Changing a nanobody against a Selenomonas universal stress protein

The surface we are concerned with was a patchwork of short helices, loops and a piece of strand, with aromatic and aliphatic side chains lying alongside polar and acidic ones. It belonged to a nucleotide-binding universal stress protein of the UspA family from Selenomonas, and the binder was a nanobody of 113 residues. Every structure and outcome here was computed, and none was confirmed by experiment.

The target sequence, possibly a single domain, was: MKNLTRILVPVDSSAGADRAVTLAASLAQATGAVLDVLHVSYFDADTDDEQESWLPASIAGPVGRVGQEALERARKYVPASVTAVYHRRTGIPAEEILGFAAEKQAGLIVIGCRGLGVVEGFLLGSVSQEIVERATVSVVVAR

The starting nanobody was: DVQLQASGGGSVQAGGSLRLSCVASQNVGRFIWTGWYRQVPGSQRERVALIFLDYTRVAGSVEGRFTISRDNAKNSIYLQMNNLKPEDSAVYYCRALYRRYYWGQGTQVTVSS

Modelled complex:
């Protein structure tokens, strides 16, 4: 068995993401793997301010500000003994998560049961379900 | 890479209609942002319409006259332009976000009074 060198944990500001980070950090600590904590937002902060202004607050709020909060929230569950790297990407969550896993050659993706990529009042599909169905590496669903 | 190919421009009398089409080389349902922009010579491009996921909006100046839509089966994004006015004359461009922004080539719309 090859060594597990990188574990990917996608996050939002949900309790499901908290459980996923806690589990991923424990696995990283036990294996010596680097923990990649990733948030995918629908906005590029440098180029999308004008785009966000065209959205009603009920959409713009959830999709715009959650990223900074999600990464800061995740930090609380990562022990100092774990080497963690925090990342932001812009795009569709499932696409970016799967692309990131391939780019970094992650050996494991740890996700929560629910919450990733859901926008209030819109059906975006289950990000967790899509990752389980499409990932080419092992996936752990934190309960 | 994403390629966008805009078409459907032309000359029309005021009050007439045109439908612009933008055919994408990728599944348009996976784009975060898609939209139409227009540019009059000497001015900056201005946004006319957008789709964000399933939400759509048009500029106030064309509200009630222009509609943006998406057809995933044809990999196409449309701008239906009704009750056209001379001030709608411009080169129209489609734009999409898929990890980065891509532009289509322009299509000229000319509205005569």
């Amino acid at each position: 068995m090859k060594n597990l060198t990188r574990i990917l944990v996608p996050v939002d500001s949900s309790a499901g993401a908290d459980r996923a980070v806690t589990l991923a950090a424990s696995l990283a600590q036990a294996t010596g793997a680097v923990l990649d904590v990733l948030h995918v937002s629908y906005f590029d902060a440098d180029t999308d301010d004008e785009q966000e202004s065209w959205l009603p607050a009920s959409i713009a709020g959830p999709v715009g500000r959650v990223g900074q909060e999600a990464l800061e929230r995740a930090r609380k569950y990562v022990p100092a003994s774990v080497t963690a790297v925090y990342h932001r990407r812009t795009g569709i969550p499932a696409e970016e998560i799967l692309g990131f896993a391939a780019e970094k050659q992650a050996g494991l993706i740890v996700i929560g049961c629910r919450g990733l990529g859901v926008v209030e009042g819109f059906l975006l599909g289950s990000v967790s379900q899509e990752i389980v169905e499409r990932a080419t590496v092992s996936v752990v669903v934190a309960r | 890479d994403v390629q966008l190919q805009a078409s459907g421009g032309g000359s029309v009398q005021a009050g007439g209609s045109l439908r612009l089409s933008c055919v994408a080389s990728q599944n348009v349902g996976r784009f975060i942002w898609t939209g139409w922009y227009r540019q009059v010579p000497g001015s900056q491009r201005e946004r006319v319409a957008l789709i964000f996921l399933d939400y759509t909006r048009v500029a106030g100046s064309v509200e009630g006259r222009f509609t943006i839509s998406r057809d995933n089966a044809k990999n196409s994004i449309y701008l239906q332009m009704n009750n056209l006015k001379p001030e709608d004359s411009a080169v129209y461009y489609c734009r999409a976000l898929y990890r980065r922004y891509y532009w289509g080539q322009g299509t000229q719309v000319t509205v005569s009074s």

Residues were numbered sequentially along each chain, without an antibody scheme. In each round, a script altered the best design so far, which I will call the incumbent. The starting design could not be placed reliably on the target.

We began in the binder's CDR1 with Trp33→Phe, at a tryptophan with no dependable contacts. With this change, the binder was predicted to hold the target about as firmly as before. The smaller ring left the placement uncertain, and the starting design stayed.

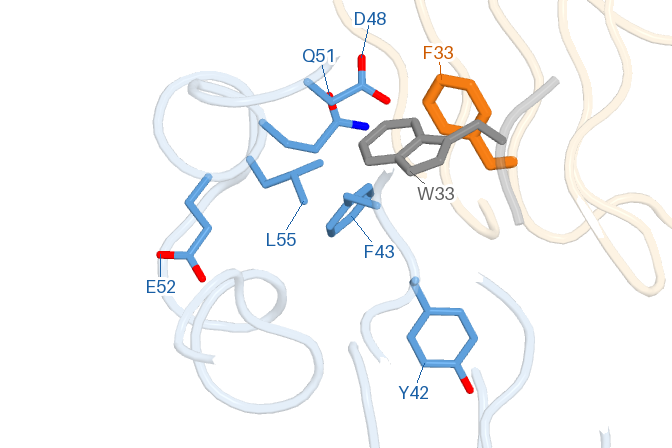
Trp33→Phe is shown with target Tyr42, Phe43 and Gln51; in the close-ups, old side chains are gray, new ones orange and target residues blue. Throughout, dashed lines are the polar contacts of just the one model drawn; only those that persist from model to model count as bonds in the text.

Next came Tyr55→Trp in CDR2, where the tyrosine's partners were likewise unknown. What this did to predicted binding was weaken it. The bulkier ring brought no settled arrangement from which to read a cause, and it was dropped.

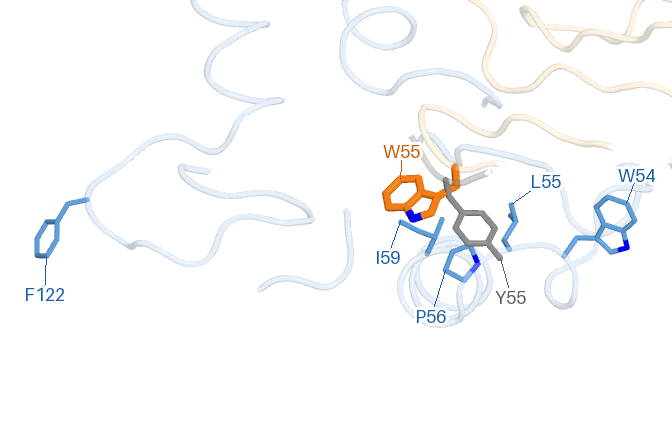
Tyr55→Trp is shown with target Trp54, Leu55, Pro56 and Ile59.

Round three tried Leu97→Ile in CDR3, again with no established contacts. The predicted outcome was essentially no change in affinity. Moving the side chain's branch point did not settle the binder, and leucine stayed.

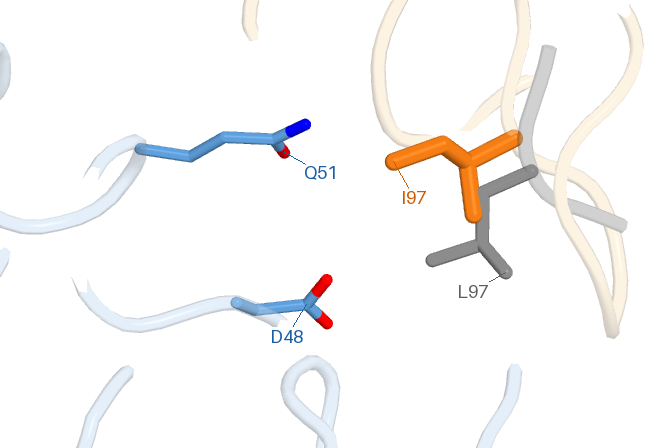
Leu97→Ile is shown with target Asp48 and Gln51.

Round four combined Phe52→Val + Val58→Asp, at CDR2 positions with no known partners. All told, this variant was predicted to bind more weakly. Its placement remained doubtful, and neither the lost ring nor the added charge could be blamed alone. Both were discarded.

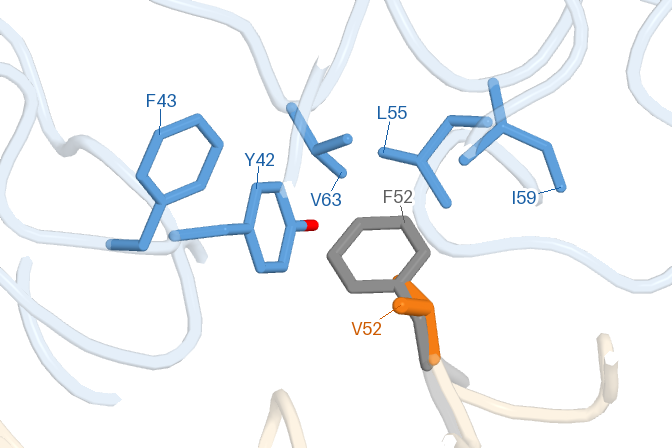
Phe52→Val is shown with target Tyr42, Phe43, Leu55, Ile59 and Val63.

Phe52→Thr then put a small polar residue in place of that same unplaced ring. In comparison to the incumbent, this binder showed a predicted loss of affinity. There were no trustworthy contacts to explain it, and phenylalanine stayed.

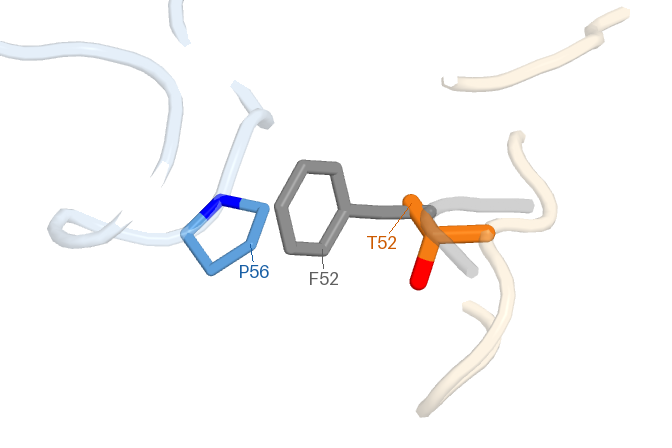
Phe52→Thr is shown with target Pro56, with the old binder laid onto the new pose.

Round six made Arg95→Val at the base of CDR3, where the arginine had no assignable partner. With valine there, the binder was expected to hold the target less firmly. The complex was still too uncertain to say why, and the change was dropped.

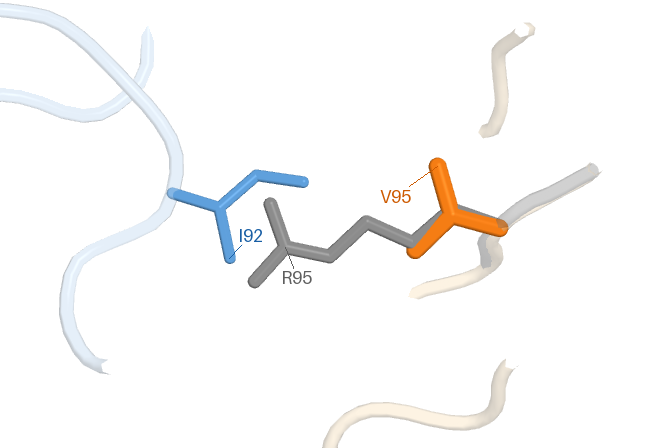
Arg95→Val is shown with target Ile92, with the old binder laid onto the new pose.

Round seven returned to CDR2 with Tyr55→Arg + Val58→Phe, neither old residue having dependable contacts. The computed effect on binding was to weaken it. No clear placement emerged, the two effects could not be separated, and neither change was kept.

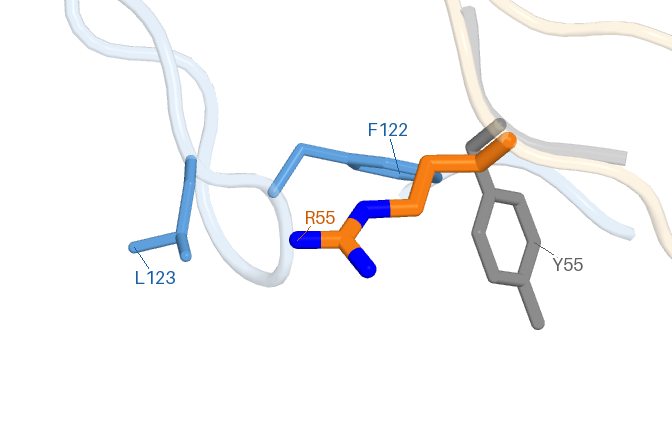
Tyr55→Arg is shown with target Phe122 and Leu123, with the old binder laid onto the new pose.

Then came Phe52→Leu, trading the ring, its partners still unknown, for an aliphatic side chain. The predicted outcome was a loss of affinity. The binder remained unsettled, but the result hinted that hydrophobicity alone was not enough here. The starting design remained the incumbent.

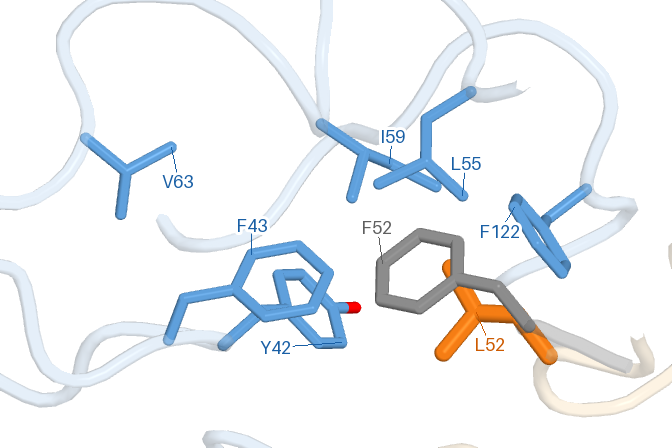
Phe52→Leu is shown with target Tyr42, Phe43, Leu55, Ile59 and Val63.

Round nine tried Trp33→Asn, replacing the unplaced CDR1 tryptophan with a small amide. All told, this variant was predicted to bind more strongly, and it became the incumbent. The binder now had a credible position, with Asn33 hydrogen-bonded to the target's Gln51 and to the backbone of its Tyr42. An amide can both donate and accept hydrogen bonds, and it probably suited this polar spot better than either tryptophan or phenylalanine.

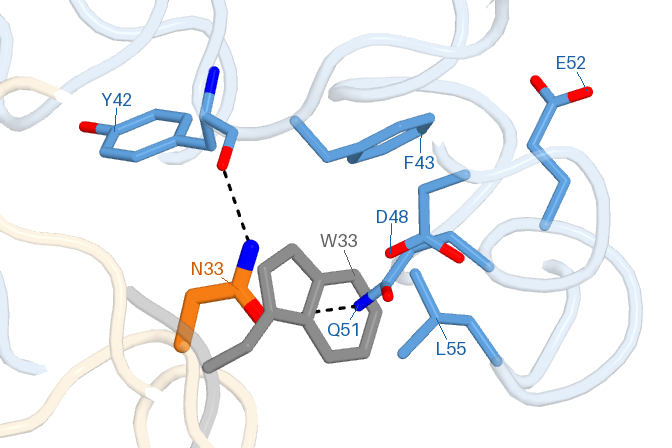
Trp33→Asn is shown with target Tyr42, Phe43, Asp48 and Gln51.

Round ten made Tyr98→Ser in CDR3, where the tyrosine only grazed the target's Ile92 and Glu95. In comparison to the incumbent, this binder showed a predicted gain in affinity, and it was carried forward. Ser98 formed a backbone-to-backbone hydrogen bond with target Ile92. The binder's Leu97 also met Ile92, while its Arg99 rested against target Glu95 and its Asn27 hydrogen-bonded to that glutamate. In exchange, binder Asn33 and Leu97 let go of target Tyr42, and binder Leu53 left target Phe122. Since the new bond at position 98 used the main chain, the likely benefit was that removing the ring let the loop move closer.

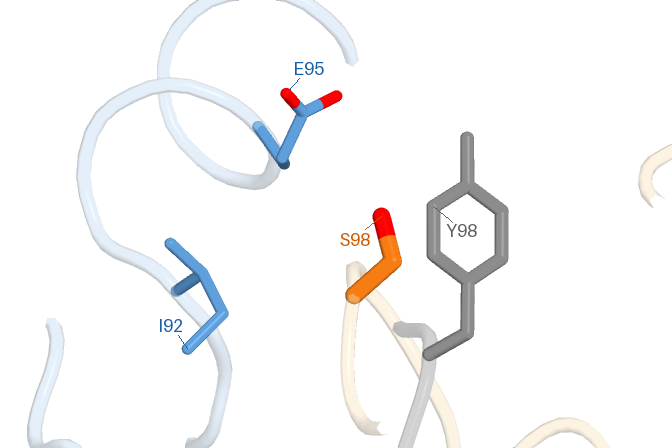
Tyr98→Ser is shown with target Ile92 and Glu95.

Round eleven paired Arg57→Lys + Arg100→Gly. In CDR2, Arg57 had leaned on target Trp54 and hydrogen-bonded to the backbone of target Ser53 and Trp54; in CDR3, Arg100 had no lasting contact. With both changes, the binder was predicted to hold the target more firmly, and the pair was kept. Lys57 stayed against Trp54 without those hydrogen bonds, and Gly100 bonded backbone to backbone with target Thr90. Binder Asn33 and Leu97 regained Tyr42, and Leu97 also reached Thr90, although the binder's framework Arg47 lost a hydrogen bond to target Gln51. Glycine's flexibility may have helped CDR3 lie along the target's strand, but neither change was tested alone.

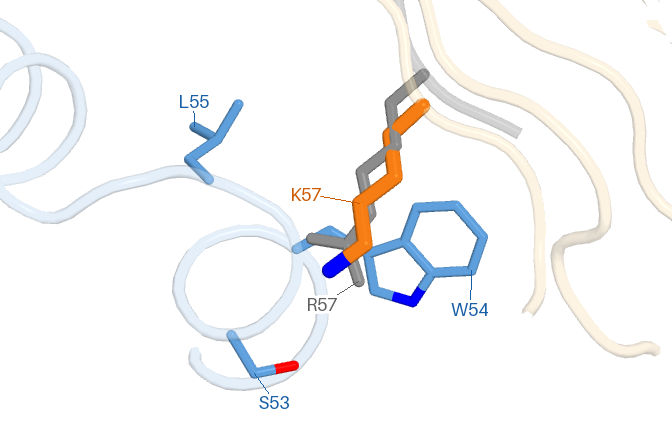
Arg57→Lys is shown with target Ser53, Trp54 and Leu55.

Round twelve tried Phe52→Tyr + Ala59→Trp in CDR2. Phe52 now sat among the target's Tyr42, Phe43, Leu55, Ile59 and Val63, while Ala59 touched target Trp54. What the pair did to predicted binding was weaken it, so the incumbent stayed. Tyr52 exchanged Val63 for Trp54, and Trp59 found no partner beyond the one alanine already had. Binder Asn33 lost its bond to target Gln51, and binder Arg47 lost both its packing against Gln51 and its salt bridge to target Glu50. A hydroxyl in a greasy pocket or extra bulk beside Trp54 could each have disturbed the fit.

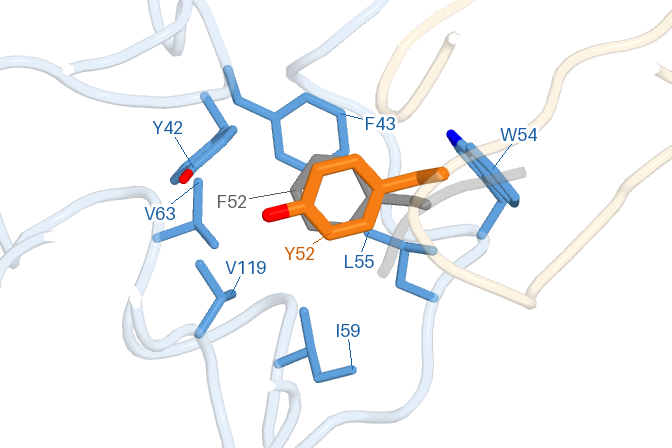
Phe52→Tyr is shown with target Tyr42, Phe43, Trp54, Leu55, Ile59 and Val63.

Next was Arg95→Thr, at the CDR3 arginine that now hydrogen-bonded to target Gln51. The predicted outcome was a loss of affinity, and arginine was retained. Thr95 made no persistent contact, and the salt bridge from binder Arg47 to target Glu50 disappeared too. Threonine was presumably too short to reach Gln51, a reading also compatible with the earlier valine result.

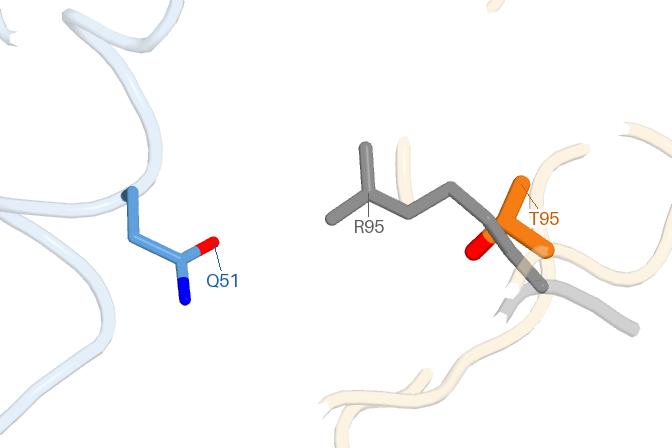
Arg95→Thr is shown with target Gln51.

Round fourteen made Arg99→Thr in CDR3. This arginine lay along the target's helix at Glu95, Glu96 and Gly99, and formed salt bridges with its Glu96 and Glu103. All told, the variant was predicted to bind far more weakly, and it was discarded. Thr99 still touched Glu95 and Glu96, but the salt bridges were gone. Elsewhere, binder Arg47 traded its bridge with target Glu50 for a hydrogen bond to Gln51, and binder Arg95 lost Gln51. The acidic helix apparently called for a long, positively charged side chain.

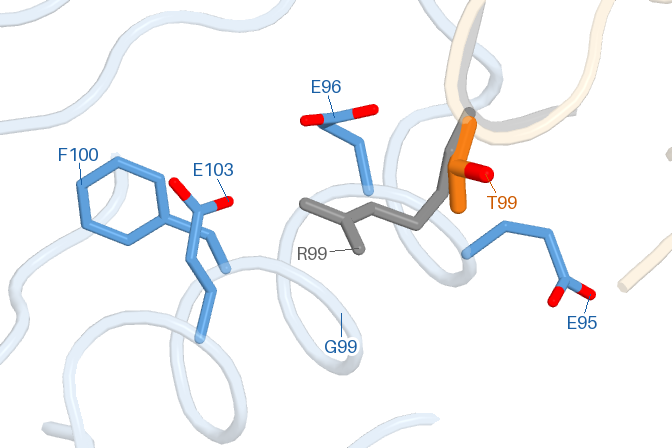
Arg99→Thr is shown with target Glu95, Glu96, Gly99 and Glu103.

Round fifteen tried Phe52→Arg, at the ring nestled among target Tyr42, Phe43, Leu55, Ile59 and Val63. In comparison to the incumbent, this binder showed a large predicted loss of affinity and was set aside. It could no longer be placed with any assurance. Burying a charge in that pocket was probably costly, and since leucine and threonine had also fallen short, the ring's shape seemed to matter as well.

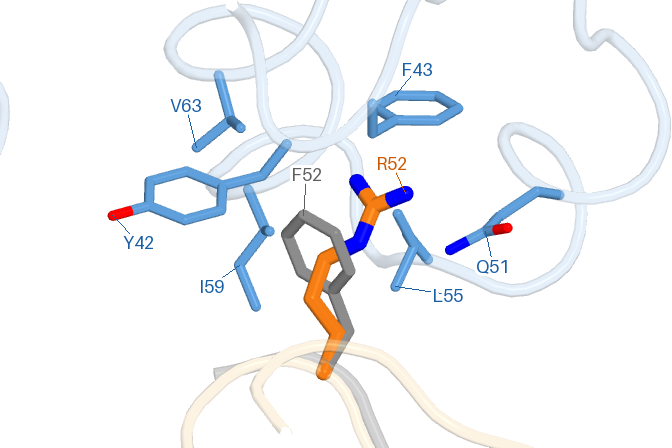
Phe52→Arg is shown with target Tyr42, Phe43, Leu55, Ile59 and Val63, with the variant laid onto the earlier design's pose.

Round sixteen moved one place along CDR2 with Leu53→Phe, where the leucine merely brushed target Ile59 and Val63. With this change, the binder was predicted to hold the target more firmly, and it became the incumbent. Phe53 settled against target Tyr42, and binder Arg47 recovered its hydrogen bond to target Gln51. The larger, flatter side chain likely made better use of the aromatic surface than leucine could.

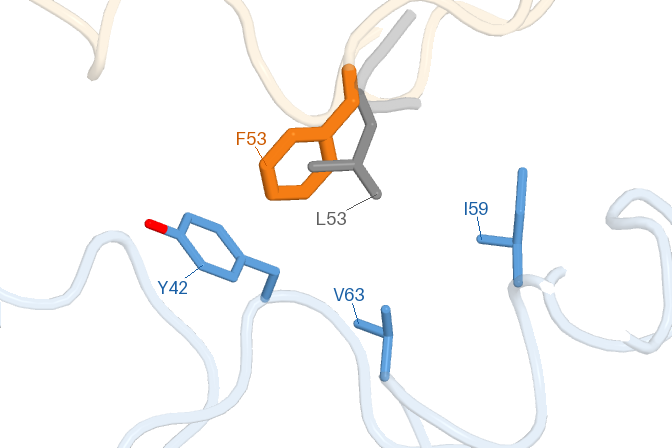
Leu53→Phe is shown with target Tyr42, Ile59 and Val63.

That design was the best overall. It carried Trp33→Asn + Leu53→Phe + Arg57→Lys + Tyr98→Ser + Arg100→Gly, had a confidently modelled interface, and was predicted to bind far better than the start.

Its sequence was: DVQLQASGGGSVQAGGSLRLSCVASQNVGRFINTGWYRQVPGSQRERVALIFFDYTKVAGSVEGRFTISRDNAKNSIYLQMNNLKPEDSAVYYCRALSRGYYWGQGTQVTVSS

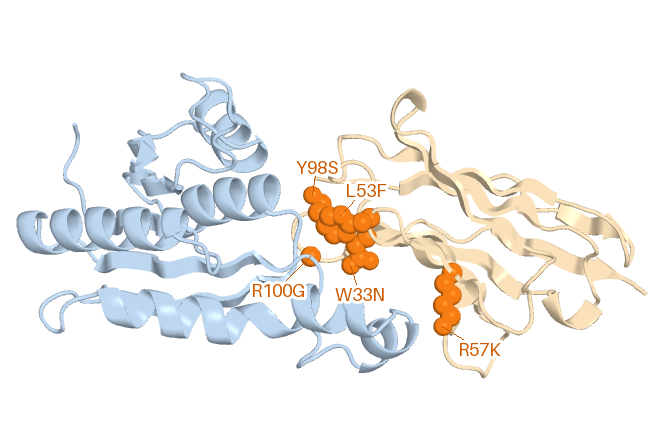
The whole final complex is shown with the target in pale blue, the binder in pale orange and the side chains that differ from the start as orange spheres.

So what did this target want? At its hydrophobic patch, the predictions favored phenylalanine at binder position 52, seated among target Tyr42, Phe43, Leu55, Ile59 and Val63, and another at 53, against Tyr42. Binder Ile32, Leu50, Tyr55, Lys57 and Ala59 extended the cover over target Tyr42, Trp54, Leu55, Pro56 and Ile59, though these contacts were less directly tested. Around target Gln51, the predictions favored hydrogen-bonding partners: a small amide at binder position 33 and a long arginine at 95, joined by Tyr101 and by Arg47, which also paired with target Glu50.

Along target Thr90 to Ile92, they favored a CDR3 that could bring its backbone close, with Leu97 supplying packing, serine at 98 and glycine at 100, the last tested only alongside Lys57. Facing target Glu96 and Glu103, they strongly favored arginine at 99. The things to avoid, by these predictions, were large rings at binder positions 33 and 98, tryptophan at 55, short side chains at 95 and 99, and smaller or, especially, charged replacements for Phe52.